Scientist: The target is a nucleotidyltransferase domain-containing protein from a Gammaproteobacteria bacterium.
Target sequence: MLHATFLRGFRRTWDLRLESAILYGSRARGEGRLDSDADLTLIIAEGAADWQLVGNLAELAYDVFLDGGILIQPVPISLRDWVNPERYPRPGFLRNVARDGIVL
The starting binder is a 70-residue minibinder.
Starting binder sequence: QLSEEEKKEQQEFVKKKLERMAKKAGKKMSPEAFEKMVEMVKRLLSSVPGSDESGAELLKNFMKLMAEAQ

This is the structural model for those sequences.
């Protein structure tokens, strides 16, 4: 599955920063089509997302898309925000991921 | 913690990655795929704290390069 390919690529460089990966959205609800995007929340240890992290996520998602035709939609969330969702601008989003997401 | 100088170096790193991605796009991407790709990049750039103006400029440059690659 393409999210597993994405995670293998990400873990090669960023394994120590990845606390958890959570599939959510239509694929997590069993409503996704074969060609639906894969919504993937990445719980990041050691602080907030920085430019280096997001650049690597974008390139990896893009490479997976070029190879497999499915776009991974990565959303990096700091562990600090994950455990204290009131710090996050959209705490309802984090609650929905916690409720509906599939931990990978 | 990153200094302002280190943050700018990392922004330049992201700019170069986005340029490489645009070069890889090939000549034809469906309008739907193009839009989803731009949205994905926009969302990621917005996830960096304090990114509003820098992220918007990086996104604009990426969109220009992607359109030129089509």
């Amino acid at each position: 599955m393409l999210h597993a390919t994405f995670l293998r690529g990400f873990r090669r460089t960023w394994d120590l920063r990845l606390e958890s990966a959570i599939l959510y959205g239509s694929r997590a609800r069993g409503e996704g089509r074969l060609d639906s995007d894969a919504d993937l929340t990445l719980i990041i240890a050691e602080g907030a997302a920085d430019w280096q992290l997001v650049g690597n996520l974008a390139e990896l998602a893009y490479d997976v898309f070029l190879d497999g035709g499915i776009l991974i939609q990565p959303v990096p969330i700091s562990l600090r925000d994950w455990v204290n969702p009131e710090r996050y601008p959209r705490p309802g989003f984090l609650r929905n991921v916690a409720r509906d997401g599939i931990v990978l | 913690q990153l200094s302002e100088e280190e943050k700018k170096e990392q922004q330049e790193f992201v700019k170069k990655k986005l340029e490489r991605m645009a070069k890889k796009a090939g000549k034809k991407m469906s309008p739907e795929a193009f839009e989803k790709m731009v949205e994905m990049v926009k969302r990621l750039l917005s996830s960096v704290p304090g990114s509003d103006e820098s992220g918007a400029e990086l996104l604009k440059n990426f969109m220009k390069l992607m359109a030129e690659a089509q």
All structures and binding effects discussed here are computed; none has been measured.

Scientist: Take glutamine in place of Lys36 and phenylalanine in place of Leu58. Lys36, on the binder's second helix, packs on the target's Asp37 and forms a salt bridge with it; Leu58, on the third helix, packs on the target's Trp51. Does this variant enhance binding?

Colleague: No, it is predicted to reduce binding, by a large margin, so the starting design remains the running best. Gln36 makes only slight contact with the target's Leu71 and Gln73, while Phe58 still packs on Trp51. The likely problem is charge: neutral glutamine can't form a salt bridge with Asp37. The swaps came together, though, so Phe58 isn't cleared.

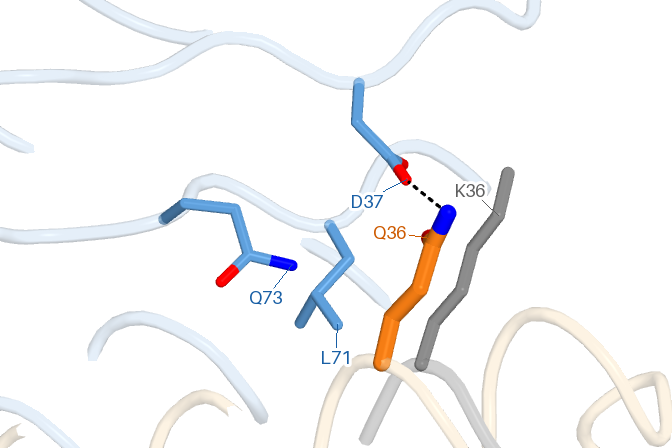
Glutamine in place of the binder's Lys36, near the target's Asp37, Leu71 and Gln73; the old side chain is gray, the new one orange and the target's residues blue. These views use one predicted model apiece and draw its polar contacts as dashes; the text goes by what most predictions agree on, which may be fewer bonds.

Scientist: Next, serine in place of Met37 and tyrosine in place of Met40, both on helix two. Met37 packs on the target's Tyr62, Phe65 and Leu71; Met40 packs on its Ala58, Ala61, Leu71, Gln73 and Pro74. Should I expect a boost?

Colleague: No, expect a steep predicted decline; the running best is unchanged. Ser37 hydrogen-bonds to Tyr62 and packs on it, but loses Phe65 and Leu71. Tyr40 hydrogen-bonds to the backbone of Ala58, yet loses Ala61 and Pro74, and the whole binder shifts. Small, polar serine probably fills this greasy patch poorly, though the pair can't be separated.

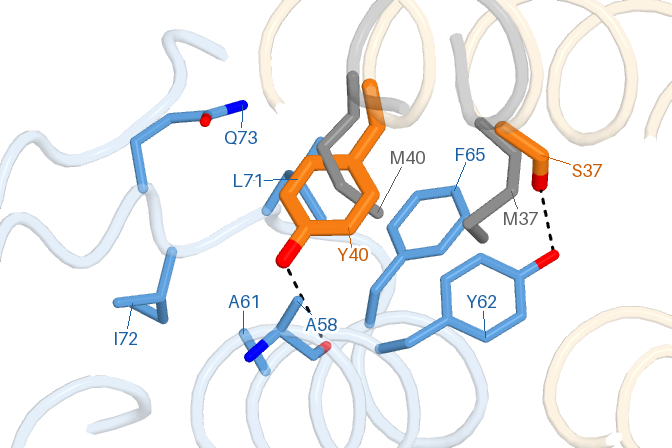
Serine in place of the binder's Met37 and tyrosine in place of Met40, with the target's Ala58, Ala61, Tyr62, Phe65, Leu71, Ile72 and Gln73.

Scientist: Should glutamate in place of Leu44, with glutamine in place of Leu45, be avoided? On helix two, Leu44 packs on the target's Leu57, Ala58, Pro74 and Pro76, and its neighbor Leu45 packs on Trp51.

Colleague: Yes, predicted binding drops sharply, and the running best stands. The model can't place this variant reliably, so its new contacts can't be read. A plausible reason is that a charged and a polar side chain replace two greasy ones facing a mostly greasy surface.

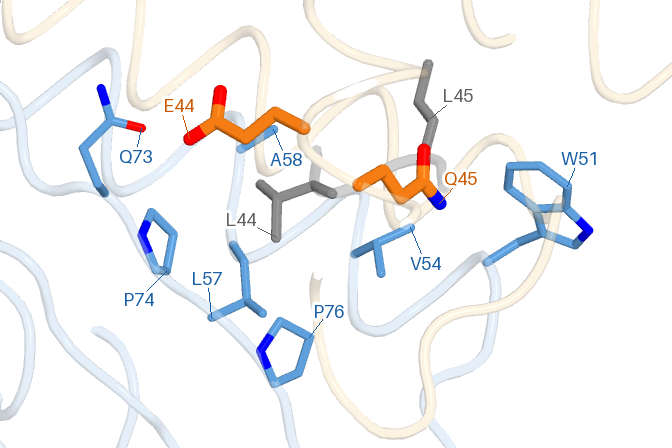
Glutamate in place of the binder's Leu44 and glutamine in place of Leu45, with the target's Trp51, Val54, Leu57, Ala58, Gln73, Pro74 and Pro76.

Scientist: Now glutamate in place of Gln10, on helix one, and lysine in place of Arg43, on helix two. Gln10 packs on the target's Trp51, and Arg43 hydrogen-bonds to its Gln73. Would it be possible for you to tell me how binding shifts, if at all?

Colleague: It doesn't shift noticeably in the predictions, so the running best is kept. Glu10 still packs on Trp51. Lys43 has no lasting contact with the target, which suggests that the hydrogen bond to Gln73 contributes little here, unless the two swaps offset each other.

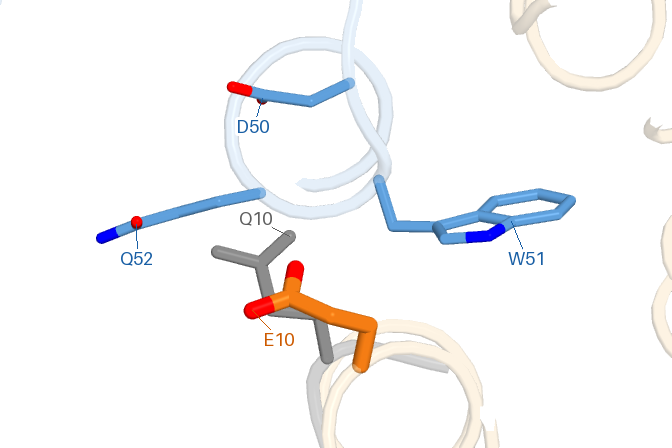
Glutamate in place of the binder's Gln10, with the target's Asp50, Trp51 and Gln52.

Scientist: Summarise the binding consequence of tyrosine in place of Gln11, valine in place of Met21 and tryptophan in place of the binder's Gly55. Gln11 packs on the target's Trp51. Met21 packs on its Ala58, Glu59 and Tyr62, with a backbone hydrogen bond to Tyr62. The binder's Gly55 only grazes Trp51.

Colleague: Reduced binding, by prediction; the running best doesn't change. Trp55 now packs on Trp51, but Tyr11 finds no stable contact. Val21 keeps Glu59 and Tyr62 and loses Ala58, perhaps because valine is shorter than methionine. The backbones of Lys24 and Ala25 pick up hydrogen bonds to Tyr62, while Lys17 loses its packing on the target's Asn56 and Glu59. No single swap can be blamed.

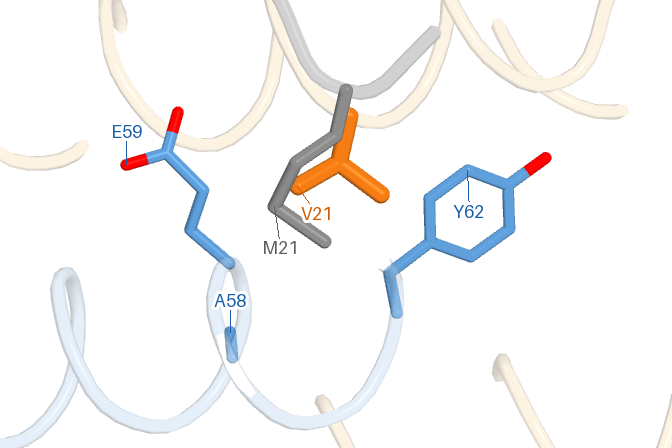
Valine in place of the binder's Met21, with the target's Ala58, Glu59 and Tyr62.

Scientist: Would you keep or drop tyrosine in place of Gln11 when it is paired with lysine in place of Arg43? The old residues touch Trp51 and Gln73 of the target, as before.

Colleague: Either way; predicted binding is about the same, and the running best stays put. Tyr11 only brushes Trp51 and Lys43 again lacks a stable contact. The contacts don't explain why losing both costs so little; perhaps neither matters much.

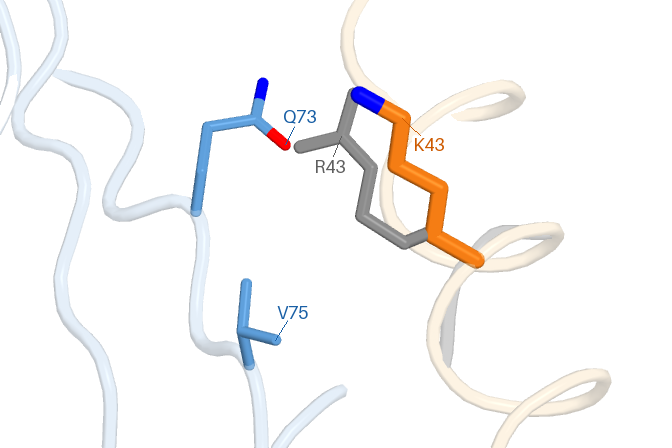
Lysine in place of the binder's Arg43, with the target's Gln73 and Val75.

Scientist: Consider glutamate in place of Lys7, near the start of helix one, and phenylalanine in place of Ser47, near the end of helix two. Lys7 scarcely meets the target's Trp51; Ser47 packs on its Pro76. Does this variant enhance binding?

Colleague: Yes, it is predicted to enhance binding, and it becomes the running best. Glu7 hydrogen-bonds to Trp51, and Phe47 packs on both Val75 and Pro76. A large greasy ring probably covers those two residues better than small, polar serine, but the share owed to each swap is unknown.

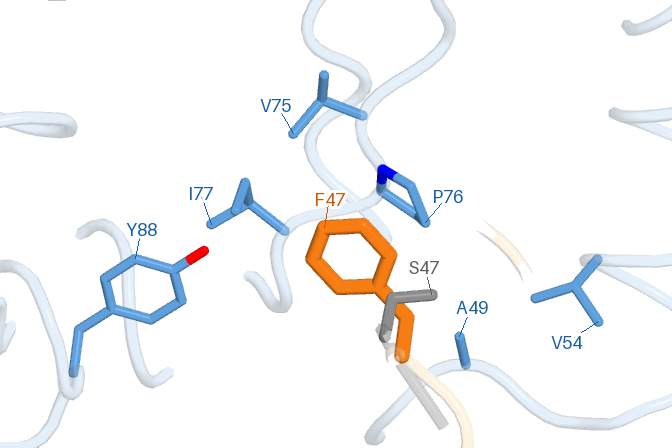
Phenylalanine in place of the binder's Ser47, with the target's Ala49, Val54, Val75, Pro76, Ile77 and Tyr88.

Scientist: On that new background, should I expect a boost from asparagine in place of Gln11, glutamine in place of Lys36 and phenylalanine in place of Leu45? Gln11 and Leu45 pack on the target's Trp51, and Lys36 has its salt bridge with Asp37.

Colleague: No, expect a large predicted decline; the running best holds. Phe45 packs on Trp51, Val54 and the target's Gly55, but Asn11 and Gln36 have no firm contacts, and the binder sits differently. Loss of the charge pairing with Asp37 may contribute, as may the bulkier ring at position 45.

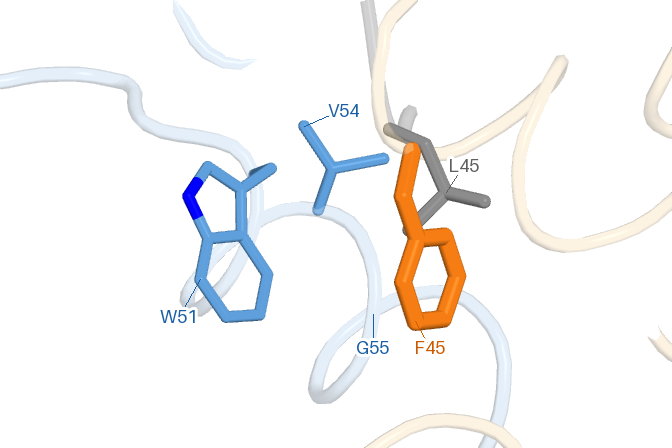
Phenylalanine in place of the binder's Leu45, with the target's Trp51, Val54 and Gly55.

Scientist: Should leucine in place of Val41, with asparagine in place of Leu44, be avoided? Val41 has no stable target contact, while Leu44 packs on the target's Leu57, Ala58, Pro74 and Pro76.

Colleague: Yes, predicted binding drops heavily, leaving the running best as it was. The modelled placement is too uncertain to give new contacts. Polar asparagine is probably a poor match for the greasy surroundings of Leu44, though Leu41 could also play a part.

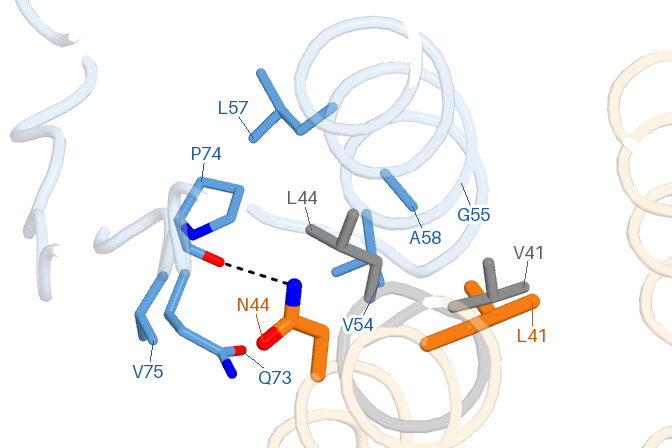
Asparagine in place of the binder's Leu44 and leucine in place of Val41, with the target's Val54, Gly55, Leu57, Ala58, Gln73, Pro74 and Val75.

Scientist: What about phenylalanine in place of Leu44, which stays greasy, together with glycine in place of Val48? Val48, in the loop after helix two, packs on the target's Asp50, Trp51 and Val54. How does binding shift, if at all?

Colleague: It shifts far downward in the predictions, so the running best survives. Phe44 gains Val54 and keeps Leu57, Ala58 and Pro74, but loses Pro76. Gly48 hardly reaches Trp51. Elsewhere, Glu7 loses its hydrogen bond to Trp51, and Gln11 its packing there. Glycine's missing side chain likely leaves a gap, and the larger ring at 44 may not fit well either.

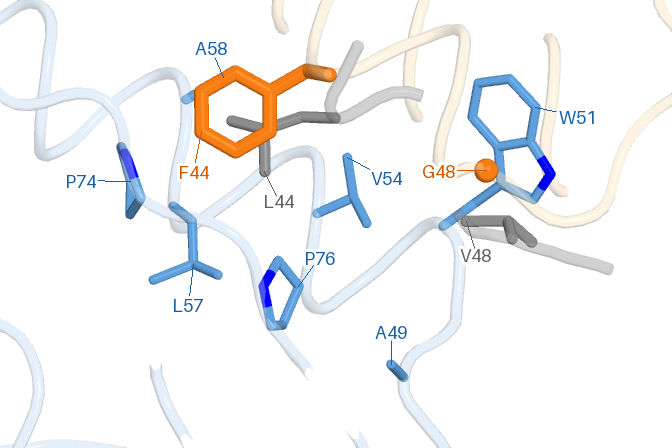
Phenylalanine in place of the binder's Leu44 and glycine in place of Val48, with the target's Ala49, Trp51, Val54, Leu57, Ala58, Pro74 and Pro76.

Scientist: Summarise the consequence of arginine in place of Met29, leucine in place of Arg43 and arginine in place of Leu44. Met29 packs on the target's Tyr62, Arg43 sits near the like-charged Arg90, and Leu44 has its usual greasy neighbors.

Colleague: Much reduced binding, by prediction; the running best remains. No trustworthy placement emerges, so contacts can't be compared. Charged arginine in the greasy site of Leu44 is a likely cause, with the other two swaps unresolved.

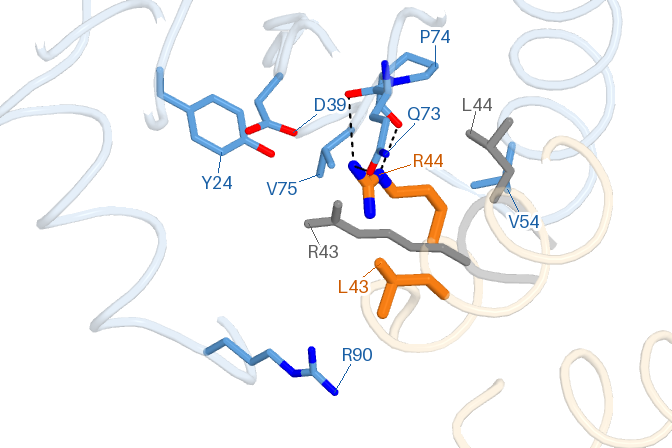
Arginine in place of the binder's Leu44 and leucine in place of Arg43, with the target's Tyr24, Asp39, Val54, Gln73, Pro74, Val75 and Arg90.

Scientist: Would you keep or drop lysine in place of Glu7, glutamine in place of Leu45 and phenylalanine in place of Leu58? All three old residues meet the target's Trp51: Glu7 by a hydrogen bond, the leucines by packing.

Colleague: Drop it; predicted binding suffers badly, and the running best carries on. Gln45 and Phe58 still pack on Trp51, but Lys7 has no stable contact and Gln11 loses its packing there. Polar glutamine may be a weaker partner than leucine for that greasy ring, though the three effects are mixed.

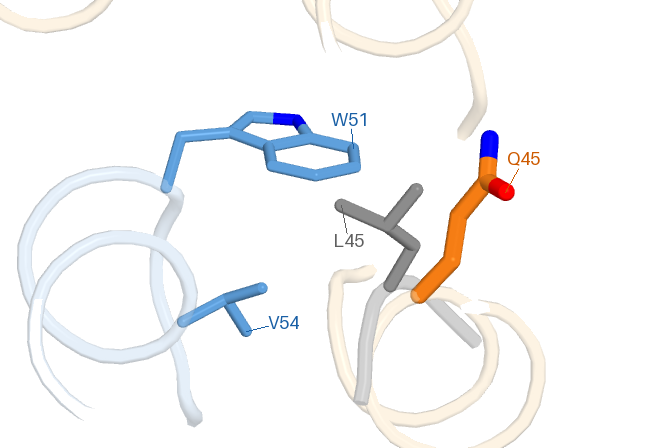
Glutamine in place of the binder's Leu45, with the target's Trp51 and Val54.

Scientist: Does glutamine in place of Glu7, phenylalanine in place of Met21 and methionine in place of Phe47 enhance binding? Glu7 hydrogen-bonds to the target's Trp51, Met21 packs on Ala58, Glu59 and Tyr62, and Phe47 packs on Val75 and Pro76.

Colleague: No, it is predicted to reduce binding greatly; the running best is retained. Met47 keeps both of its neighbors, but Gln7 loses the contact with Trp51, and Phe21 keeps only Tyr62. A stiff ring may suit site 21 less well than flexible methionine. Which swap does most harm is unclear.

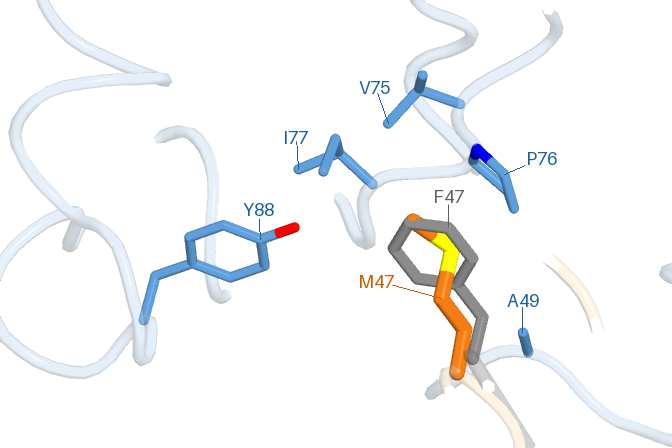
Methionine in place of the binder's Phe47, with the target's Ala49, Val75, Pro76, Ile77 and Tyr88.

Scientist: Should I expect a boost from valine in place of Gln11, arginine in place of Lys36 and valine in place of Met37? Gln11 packs on the target's Trp51, Lys36 forms a salt bridge with Asp37, and Met37 packs on Tyr62, Phe65 and Leu71.

Colleague: Yes, a boost is predicted, and this variant becomes the running best. Val11 still packs on Trp51, and Val37 keeps all three greasy neighbors. Arg36 keeps the salt bridge and adds a hydrogen bond to the backbone of Asp35. That extra bond may help, even though Glu7 loses its own to Trp51; the gain belongs to the three swaps jointly.

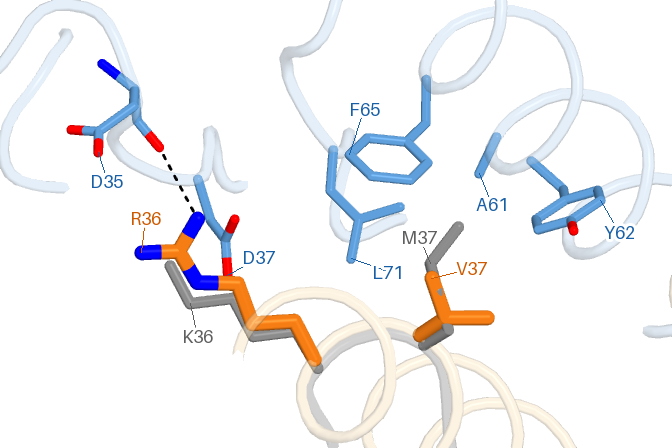
Valine in place of the binder's Met37 and arginine in place of Lys36, with the target's Asp35, Asp37, Ala61, Tyr62, Phe65 and Leu71.

Scientist: From there, should phenylalanine in place of Arg43, with tyrosine in place of Leu58, be avoided? Arg43 now has a salt bridge with the target's Asp39, and Leu58 packs on Trp51.

Colleague: Yes, predicted binding drops severely, so the running best is untouched. Phe43 packs on Val75 and Tyr58 on Trp51, but Gln10 loses Gln52 and Val11 loses Trp51. Phenylalanine has no charge to pair with Asp39, which may matter; Tyr58 could be equally to blame.

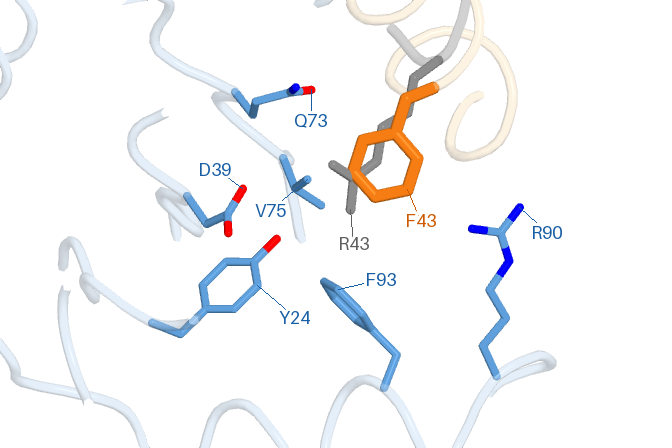
Phenylalanine in place of the binder's Arg43, with the target's Tyr24, Asp39, Gln73, Val75, Arg90 and Phe93.

Scientist: And lysine in place of Glu7, aspartate in place of Ala33 and lysine in place of Arg36? Glu7 and Ala33 barely meet the target's Trp51 and Phe65, while Arg36 holds Asp37 and the backbone of Asp35. How does binding shift?

Colleague: It doesn't shift appreciably in the predictions, and the running best stays. Lys36 packs on Asp37 without the earlier bonds, Asp33 packs on Phe65, and Lys7 touches nothing firmly. Lysine keeps arginine's positive charge, which may be why so little changes, though offsetting effects are possible.

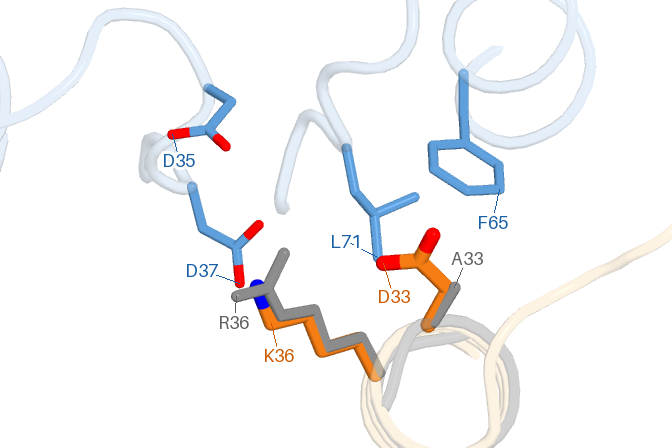
Lysine in place of the binder's Arg36 and aspartate in place of Ala33, with the target's Asp35, Asp37, Phe65 and Leu71.

Scientist: Which design comes out best overall?

Colleague: The one with Val11, Arg36 and Val37, which also carries Glu7 and Phe47 from the earlier gain. It is predicted to bind better than the start.
Best binder sequence: QLSEEEEKEQVEFVKKKLERMAKKAGKKMSPEAFERVVEMVKRLLSFVPGSDESGAELLKNFMKLMAEAQ

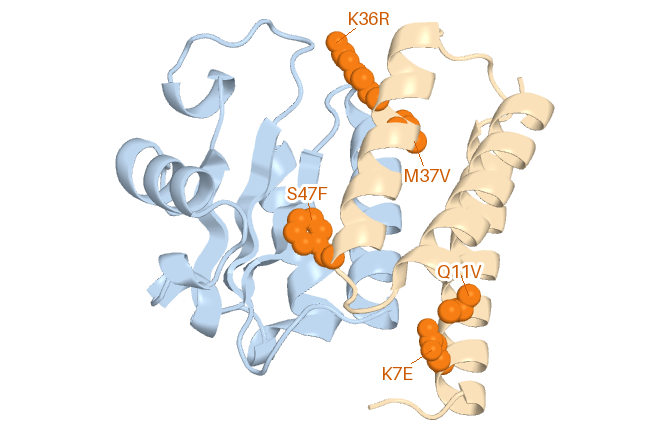
The whole final complex, target pale blue and binder pale orange, with the side chains that differ from the start as orange spheres.

Scientist: So what does this target want from a binder?

Colleague: The predictions favor a greasy core on helix two. Keep leucine at 44, against the target's Leu57, Ala58, Pro74 and Pro76: glutamate, asparagine, arginine and even phenylalanine all appear in much weaker variants, always with other swaps. Keep leucine at 45 and 58, facing Trp51, with the same caution. Position 37 accepts valine, whereas serine appears in a poor variant. Methionine is the safer choice at 21 and 40, and valine at 48. Phenylalanine at 47 suits Val75 and Pro76.

Around that core, place positive charge at 36, facing Asp37; both variants with glutamine there fare much worse. At 43, lysine is tolerated in place of arginine, while leucine and phenylalanine appear only in poor variants. Positions 10 and 11 look more forgiving, and the hydrogen bond from Glu7 to Trp51 seems dispensable, since the best design lacks it. Above all, avoid putting polar or charged side chains into the greasy core. Because every variant combined swaps, these remain leanings, not proofs.